# Tuning a nanobody against a DUF1858 domain protein

The target is a DUF1858 domain-containing protein from Bacillota.

Target sequence: MEMLKIMDLSRESMISDILEDFPEAMPKFQELGMHCLGCALATAESLEQACAAHGVDPDEFLVELKAYLMAL

Starting nanobody, numbered sequentially along the chain: QVQLVESGGGLVQAGDSLRLSCAASGRTSSVYFSGWFRQAPGKERERVASIFYRNGRIDYADSVKGRFTISRDNAKRTLYLQMNTLKPEDTAVYYCAALFLNGDSYWGQGTQVTVSS

In silico complex, binder last:
């Protein structure tokens, strides 16, 4: 696990890039409503855009995602 | 902007103890997660111990369980790592990290711990 890449994640990170670097993040995106890896990898959304589309606070999601990945 | 500064590293013999400190300065929001990480020469940085502040959950790497204890002093905004029964394998640069509720995250500059046999 690349700890420095986890810390560099931001609201502007593209979901496809996150999932390419961290396939283990898929369960967190499923909590948003993204149900398959192929669909998530095909998306052209940033983390902020996906959170807005699902009514989730992007700062809250970001902090939870980072902590989840840091604890694996 | 936040600065994390580690201290307490040094050269010790196997079996000795050290206590590391990580002090946070600057404008801080509430902490969500903090922890100690280490990087030995030629290796990737690894988690040593961490705290999730929401529920108080503490996690340790298997290699340090029973020997290391993470703790914090909220009034001093300081994170600690008590390292007992040190082994040469614990030789590394030790970093603290903090993740804040606003999504910001920071690393300290690191403190060297060297354990000789």
């Amino acid at each position: 696990m690349e700890m420095l890449k986890i810390m560099d994640l931001s609201r502007e990170s593209m979901i496809s890039d996150i999932l390419e670097d961290f396939p283990e993040a898929m369960p967190k995106f499923q909590e948003l409503g993204m149900h398959c890896l192929g669909c998530a990898l095909a998306t052209a959304e940033s983390l902020e855009q996906a959170c807005a589309a699902h009514g989730v606070d992007p700062d809250e999601f970001l902090v939870e995602l980072k902590a989840y990945l840091m604890a694996l | 902007q936040v600065q994390l500064v580690e201290s307490g590293g040094g050269l010790v013999q196997a079996g000795d103890s050290l206590r590391l400190s990580c002090a946070a300065s600057g404008r801080t929001s509430s902490v969500y997660f903090s922890g100690w990480f280490r990087q030995a020469p030629g290796k990737e940085r690894e988690r040593v111990a961490s705290i999730f502040y929401r529920n108080g959950r503490i996690d340790y790497a298997d290699s340090v369980k029973g020997r290391f204890t993470i703790s914090r002093d909220n009034a001093k905004r300081t994170l600690y790592l008590q390292m007992n029964t040190l082994k040469p394998e614990d030789t590394a640069v030790y970093y603290c990290a903090a993740l804040f509720l606003n999504g910001d995250s920071y690393w300290g500059q690191g403190t060297q711990v060297t354990v000789s046999s």

Nothing here is measured in a lab: the structures are predicted, and each mutation's effect is judged by computation.

## 1. Position 33

With isoleucine in place of Phe33 in CDR1, the nanobody is a poorer predicted binder. The phenylalanine rests against the target's Met70, while the variant cannot be placed reliably on the target. A flat aromatic ring probably suits methionine better than a shorter, branched side chain does. The starting design remains the incumbent, the best so far.

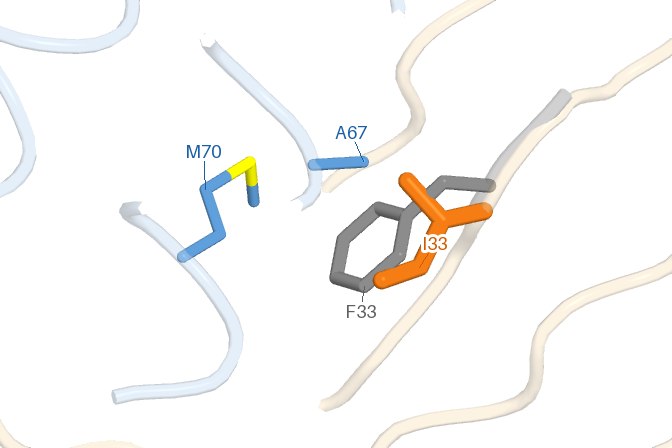
Isoleucine replaces Phe33 near the target's Ala67 and Met70, with the old side chain gray, the new one orange and target residues blue. The close-ups each come from a single predicted structure, whose polar contacts are dashed; the text counts only contacts that most of the models share.

## 2. Position 105

Arginine in place of Ser105 in CDR3 is predicted to be harmful. The serine lies against the target's Met7 and hydrogen-bonds to that residue's backbone and to Lys66. With arginine, no dependable binding mode emerges, perhaps because a long side chain crowds this spot and brings positive charge near the lysine. Serine stays.

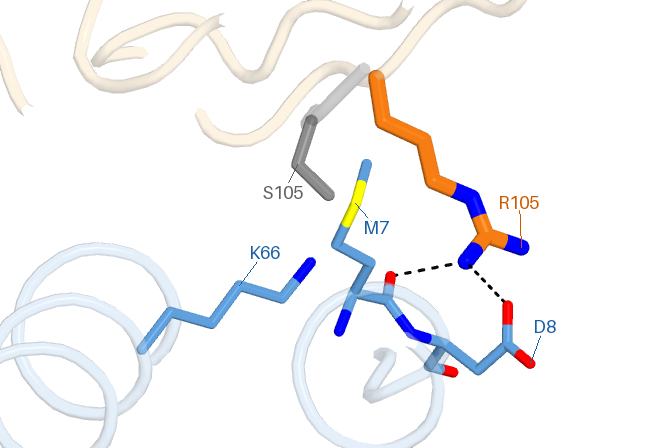
Arginine replaces Ser105 near the target's Met7, Asp8 and Lys66.

## 3. Position 99

Glutamate in place of Leu99 in CDR3 is a predicted loss. Leucine covers the target's Val63, Lys66 and Ala67, and the variant's docking is uncertain. Burying a carboxylate on this largely nonpolar patch likely costs more than the nearby lysine can repay. The incumbent stands.

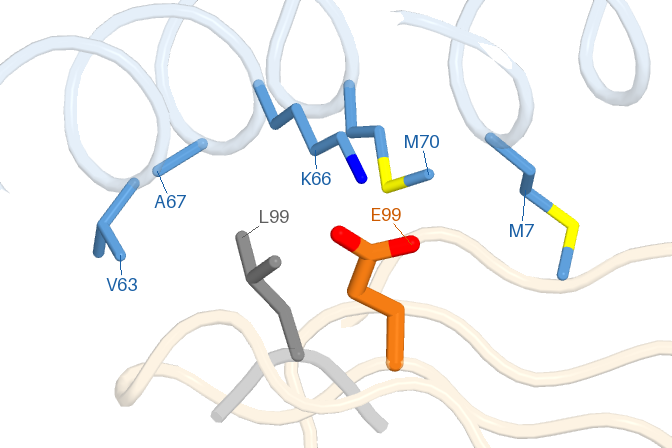
Glutamate replaces Leu99 near the target's Met7, Val63, Lys66, Ala67 and Met70.

## 4. Position 52

Aspartate in place of Phe52 in CDR2 is favored by the calculation and gives a new incumbent. The ring sits on the target's Ala67 and Ala71, whereas aspartate makes no consistent contact.

Elsewhere, the binder's Tyr32 picks up the target's Glu64, and framework Arg47 reaches Ala71. The binder also loses the hydrogen bonds from Gly103 to Lys66 and from Ser105 to the Met7 backbone. Removing the ring may let the nanobody settle differently, though the contacts alone do not explain the gain.

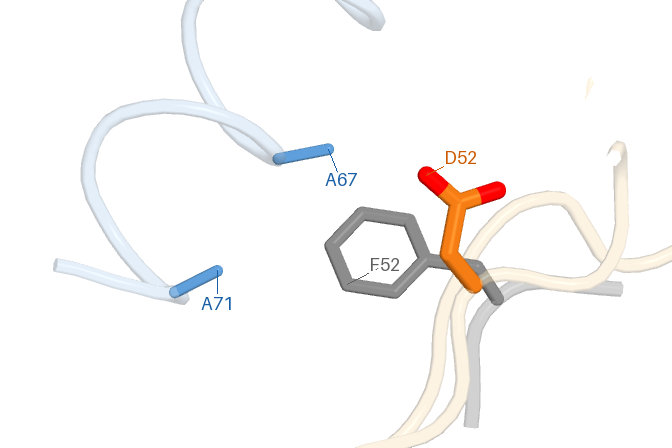
Aspartate replaces Phe52 near the target's Ala67 and Ala71.

## 5. Position 106

Arginine in place of Tyr106 in CDR3 is predicted to be harmless, with no real benefit. Either side chain only grazes the target's Met7, so its chemistry probably matters little. The incumbent keeps tyrosine.

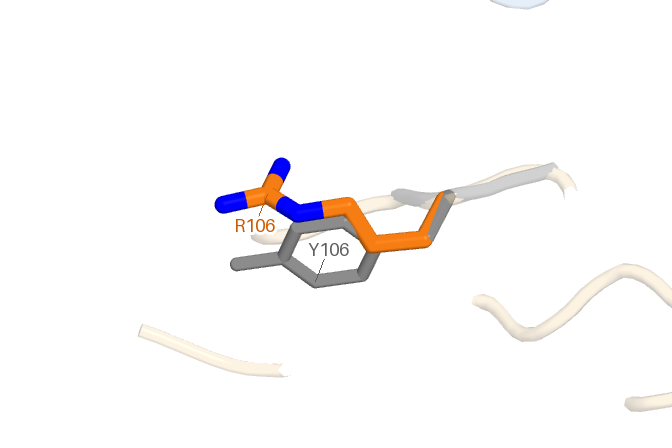
Arginine replaces Tyr106, with no target residue close enough to draw.

## 6. Position 32

Isoleucine in place of Tyr32 in CDR1 makes a much poorer predicted binder. Tyrosine spans Val63, Glu64 and Ala67 on a target helix, and the variant has no convincing placement. Isoleucine lacks both the ring and the hydroxyl, so this step cannot say which is missed. It is discarded.

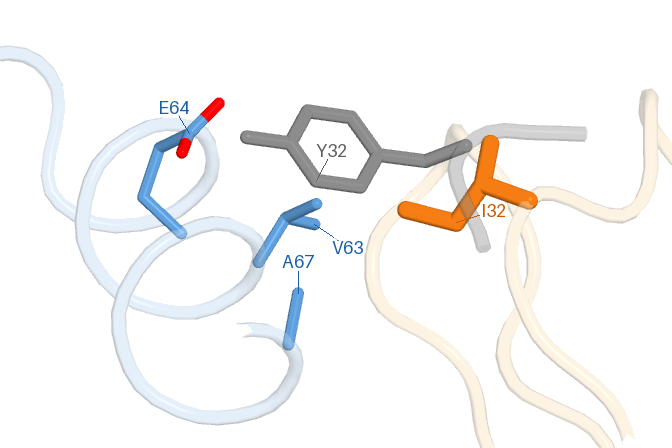
Isoleucine replaces Tyr32 near the target's Val63, Glu64 and Ala67.

## 7. Position 32

Phenylalanine in place of Tyr32 is strongly disfavored by the calculation. A ring is still available for the target's Val63, Glu64 and Ala67, yet the docking again becomes unreliable. That points to the hydroxyl, although no hydrogen bond from it to the target is evident and its role is unclear. Tyrosine is retained.

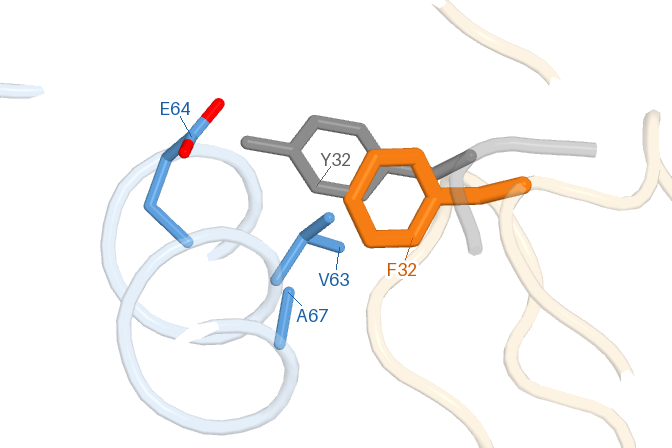
Phenylalanine replaces Tyr32 near the target's Val63, Glu64 and Ala67.

## 8. Position 54

Alanine in place of Arg54 in CDR2 is predicted to destabilize the complex. Arginine forms a salt bridge with the target's Glu64, which alanine cannot do, and the variant finds no well-defined position. The charge pair plausibly helps orient this incumbent, which keeps its arginine.

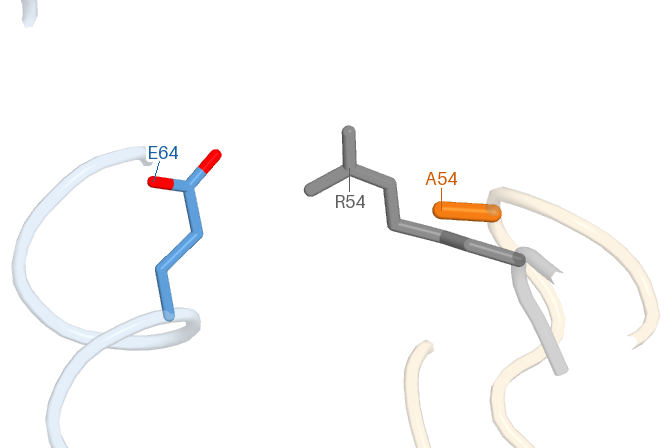
Alanine replaces Arg54 near the target's Glu64.

## 9. Position 105

Glycine in place of Ser105 is a predicted gain and is carried forward. Serine leans on the target's Met7 and hydrogen-bonds to Lys66, while glycine only brushes them. Meanwhile, the backbone of the binder's Gly103 recovers its hydrogen bond to Lys66. Less bulk or more flexibility may let CDR3 present its backbone to the lysine.

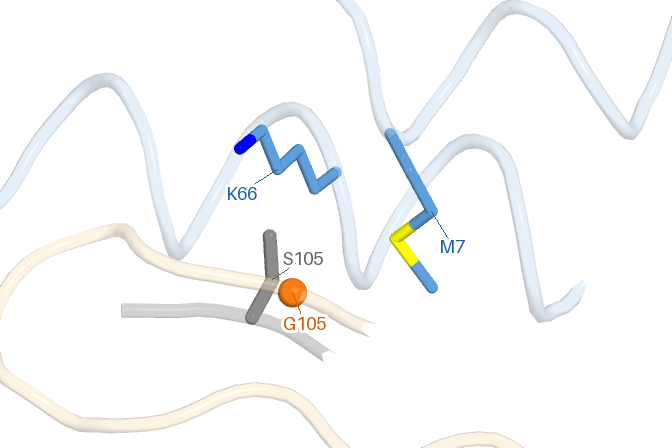
Glycine replaces Ser105 near the target's Met7 and Lys66.

## 10. Position 55

Aspartate in place of Asn55 in CDR2 is predicted to be neutral. Neither residue engages the target consistently, so the added charge seems to have little to act on. The incumbent is unchanged.

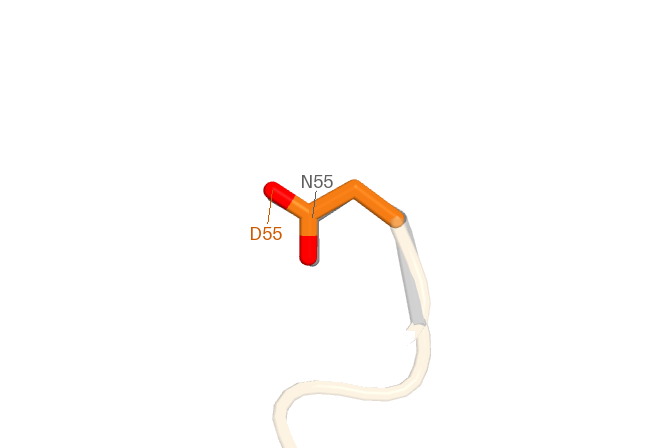
Aspartate replaces Asn55, with no target residue close enough to draw.

## 11. Position 103

Alanine in place of Gly103 in CDR3 is predicted to stabilize the complex, and the variant becomes the incumbent. Glycine offers only its backbone hydrogen bond to the target's Lys66. Alanine keeps that bond and also nestles against Asp59, Leu62 and Val63. Its methyl group appears to fill a small gap without disturbing the loop.

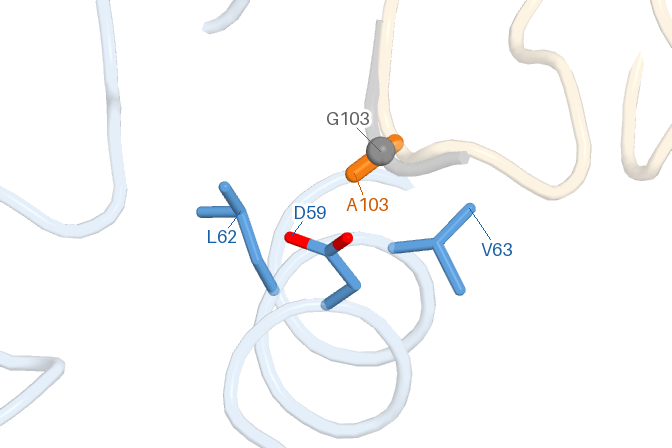
Alanine replaces Gly103 near the target's Asp59, Leu62 and Val63.

## 12. Position 99

Isoleucine in place of Leu99 yields a better predicted binder and is kept. In the incumbent, leucine touches the target's Met7, Lys66 and Ala67. Isoleucine holds these and adds Met70. The two are equally large and nonpolar, so the different branching probably fits better between the target's helices.

The salt bridge between the binder's Arg54 and Glu64 disappears, suggesting that it is dispensable in this design.

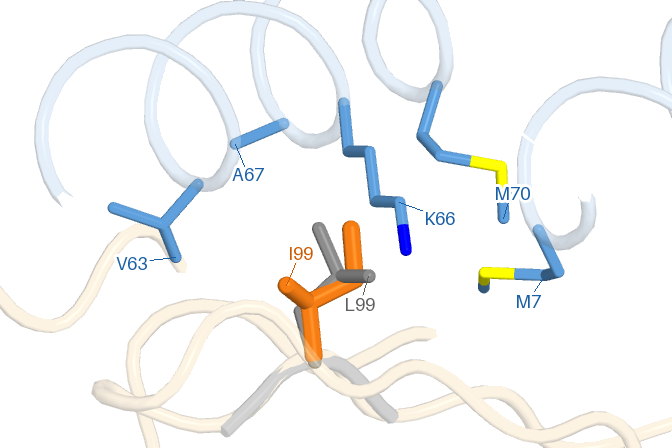
Isoleucine replaces Leu99 near the target's Met7, Val63, Lys66, Ala67 and Met70.

## 13. Position 105

Aspartate in place of Gly105 is a large predicted loss. Where glycine skims the target's Met7 and Lys66, aspartate presses on both and forms a salt bridge with the lysine. The binder's Phe33 also reaches Ala71.

However, the binder's Arg45 comes away from Met3, Ile99 from Met7, and Ala103 from Leu62. A side chain here seems to displace more valuable packing, which also fits the results for serine and arginine. Glycine stays.

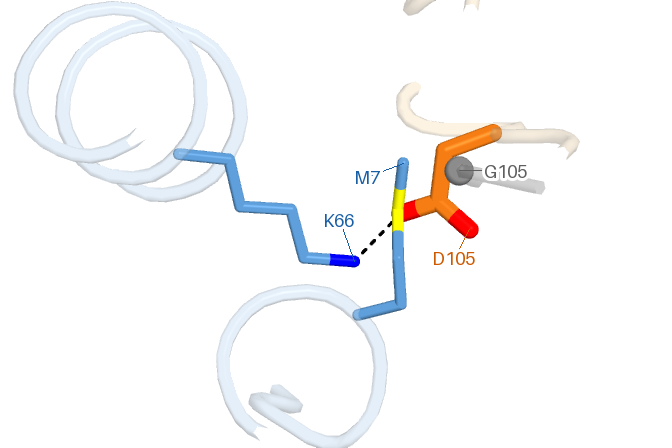
Aspartate replaces Gly105 near the target's Met7 and Lys66.

## 14. Position 100

Tyrosine in place of Phe100 in CDR3 leaves predicted binding about the same. Both rings make only glancing contact with the target's Val63, and the hydroxyl finds no partner on the target. The mutation is not adopted.

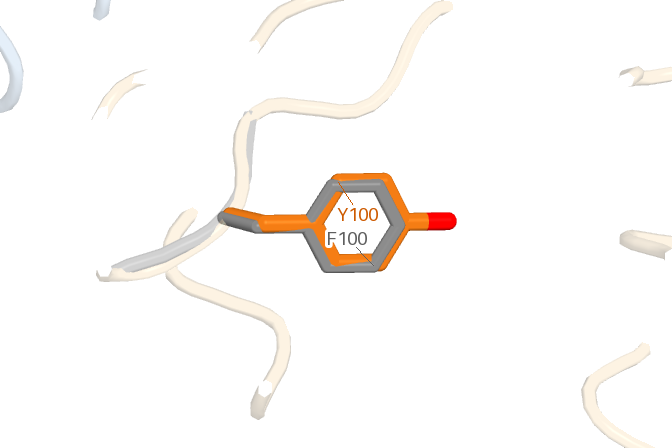
Tyrosine replaces Phe100, with no target residue close enough to draw.

## 15. Position 99

Aspartate in place of Ile99 is predicted to be very harmful. Isoleucine fits among the target's Met7, Lys66, Ala67 and Met70, whereas the variant has no trustworthy docking. As with glutamate, the likely cause is a charge where the target offers mostly nonpolar surface. Isoleucine remains.

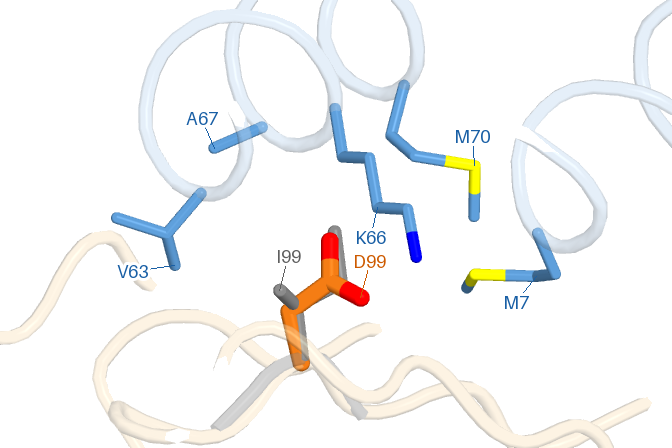
Aspartate replaces Ile99 near the target's Met7, Val63, Lys66, Ala67 and Met70, with the variant laid onto the earlier design's pose.

## 16. Position 103

Glycine in place of Ala103 is disfavored by the calculation. This reversal preserves the backbone hydrogen bond to the target's Lys66 but gives up the packing against Asp59, Leu62 and Val63. It supports the reading that the methyl group itself helps, and alanine is kept.

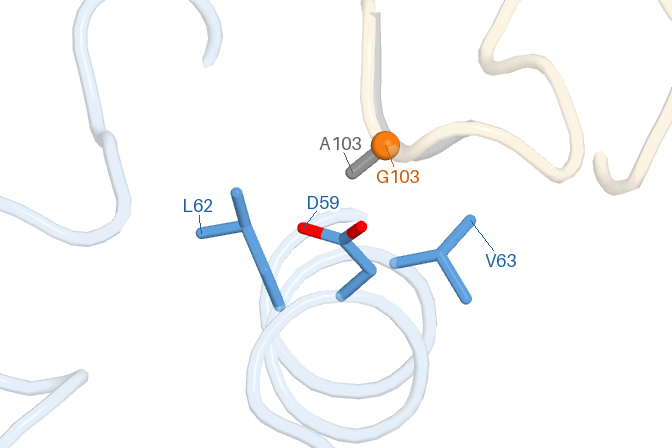
Glycine replaces Ala103 near the target's Asp59, Leu62 and Val63.

## 17. Position 33

Methionine in place of Phe33 produces a poorer predicted binder. Phenylalanine now rests on the target's Ala67 and Met70. Methionine touches both plus Ala71, and the binder's Trp107 gains a hydrogen bond to the backbone of the target's Leu4. These additions do not explain a loss, but a flexible chain may pack less well than a rigid ring. The incumbent holds.

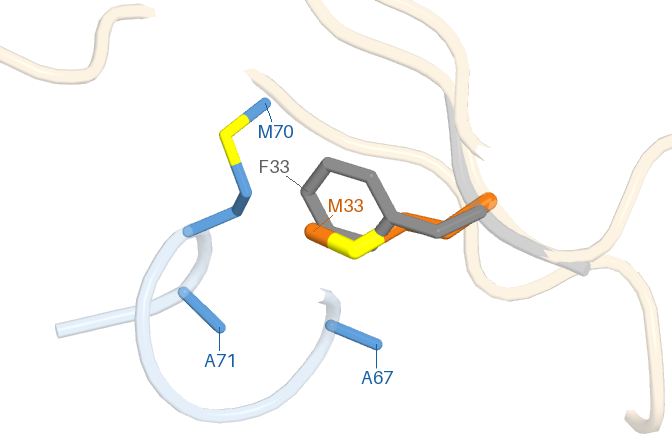
Methionine replaces Phe33 near the target's Ala67, Met70 and Ala71.

## 18. Position 33

Arginine in place of Phe33 is predicted to destabilize the complex. It too extends beyond the target's Ala67 and Met70 to Ala71, and the binder's Trp107 again bonds to the Leu4 backbone. However, Ile99 loses the target's Ala67 and Trp107 loses Met70. A long, charged side chain seems to unsettle neighboring packing, so phenylalanine stays.

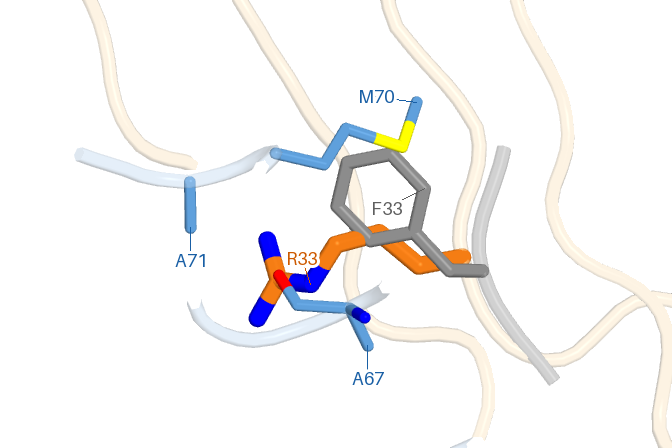
Arginine replaces Phe33 near the target's Ala67, Met70 and Ala71.

## The resulting design

The best design is the incumbent from step 12, with aspartate in place of Phe52, isoleucine in place of Leu99, alanine in place of Gly103 and glycine in place of Ser105. It is a far better predicted binder than the start, and its interface is modelled with confidence.

Final sequence: QVQLVESGGGLVQAGDSLRLSCAASGRTSSVYFSGWFRQAPGKERERVASIDYRNGRIDYADSVKGRFTISRDNAKRTLYLQMNTLKPEDTAVYYCAAIFLNADGYWGQGTQVTVSS

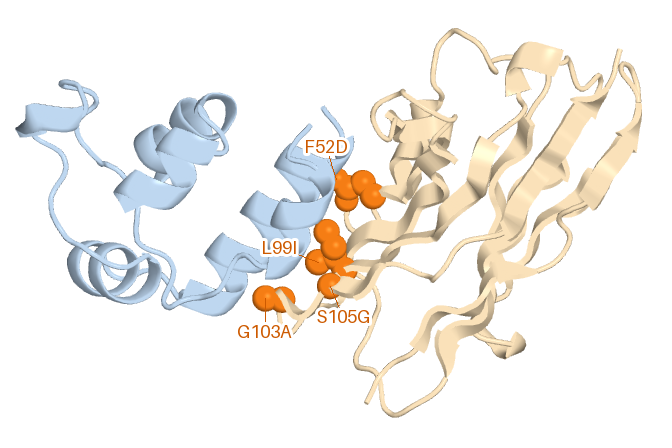
The whole final complex has the target in pale blue, the binder in pale orange and the side chains that differ from the start as orange spheres.

## What this target wants

The predictions favor nonpolar packing across two target helices, one bearing Met3, Leu4 and Met7, the other running from Asp59 to Ala71. On the binder, they favor isoleucine at 99, among Met7, Lys66, Ala67 and Met70, and phenylalanine at 33, over Ala67 and Met70. Position 32 wants tyrosine, with its hydroxyl, against Val63 and Ala67.

In CDR3, the calculation prefers a small alanine at 103, with its backbone bonded to Lys66, and glycine at 105. In CDR2, it prefers aspartate to phenylalanine at 52, and arginine to alanine at 54 in the one setting tested. Positions 55, 100 and 106 tolerate the mutations tried.

The framework also carries the modelled interface. Phe37 meets the target's Met3 and Met70, Arg45 meets Met3 and Leu4, Arg47 packs against Ala71 and bonds to its backbone, and Trp107 covers Met3, Leu4, Met7 and Met70. None of these binder residues is varied here.

The predictions argue against acidic residues at 99, losing the ring at 33 or the hydroxyl at 32, and adding bulk at 105, even when it brings a salt bridge.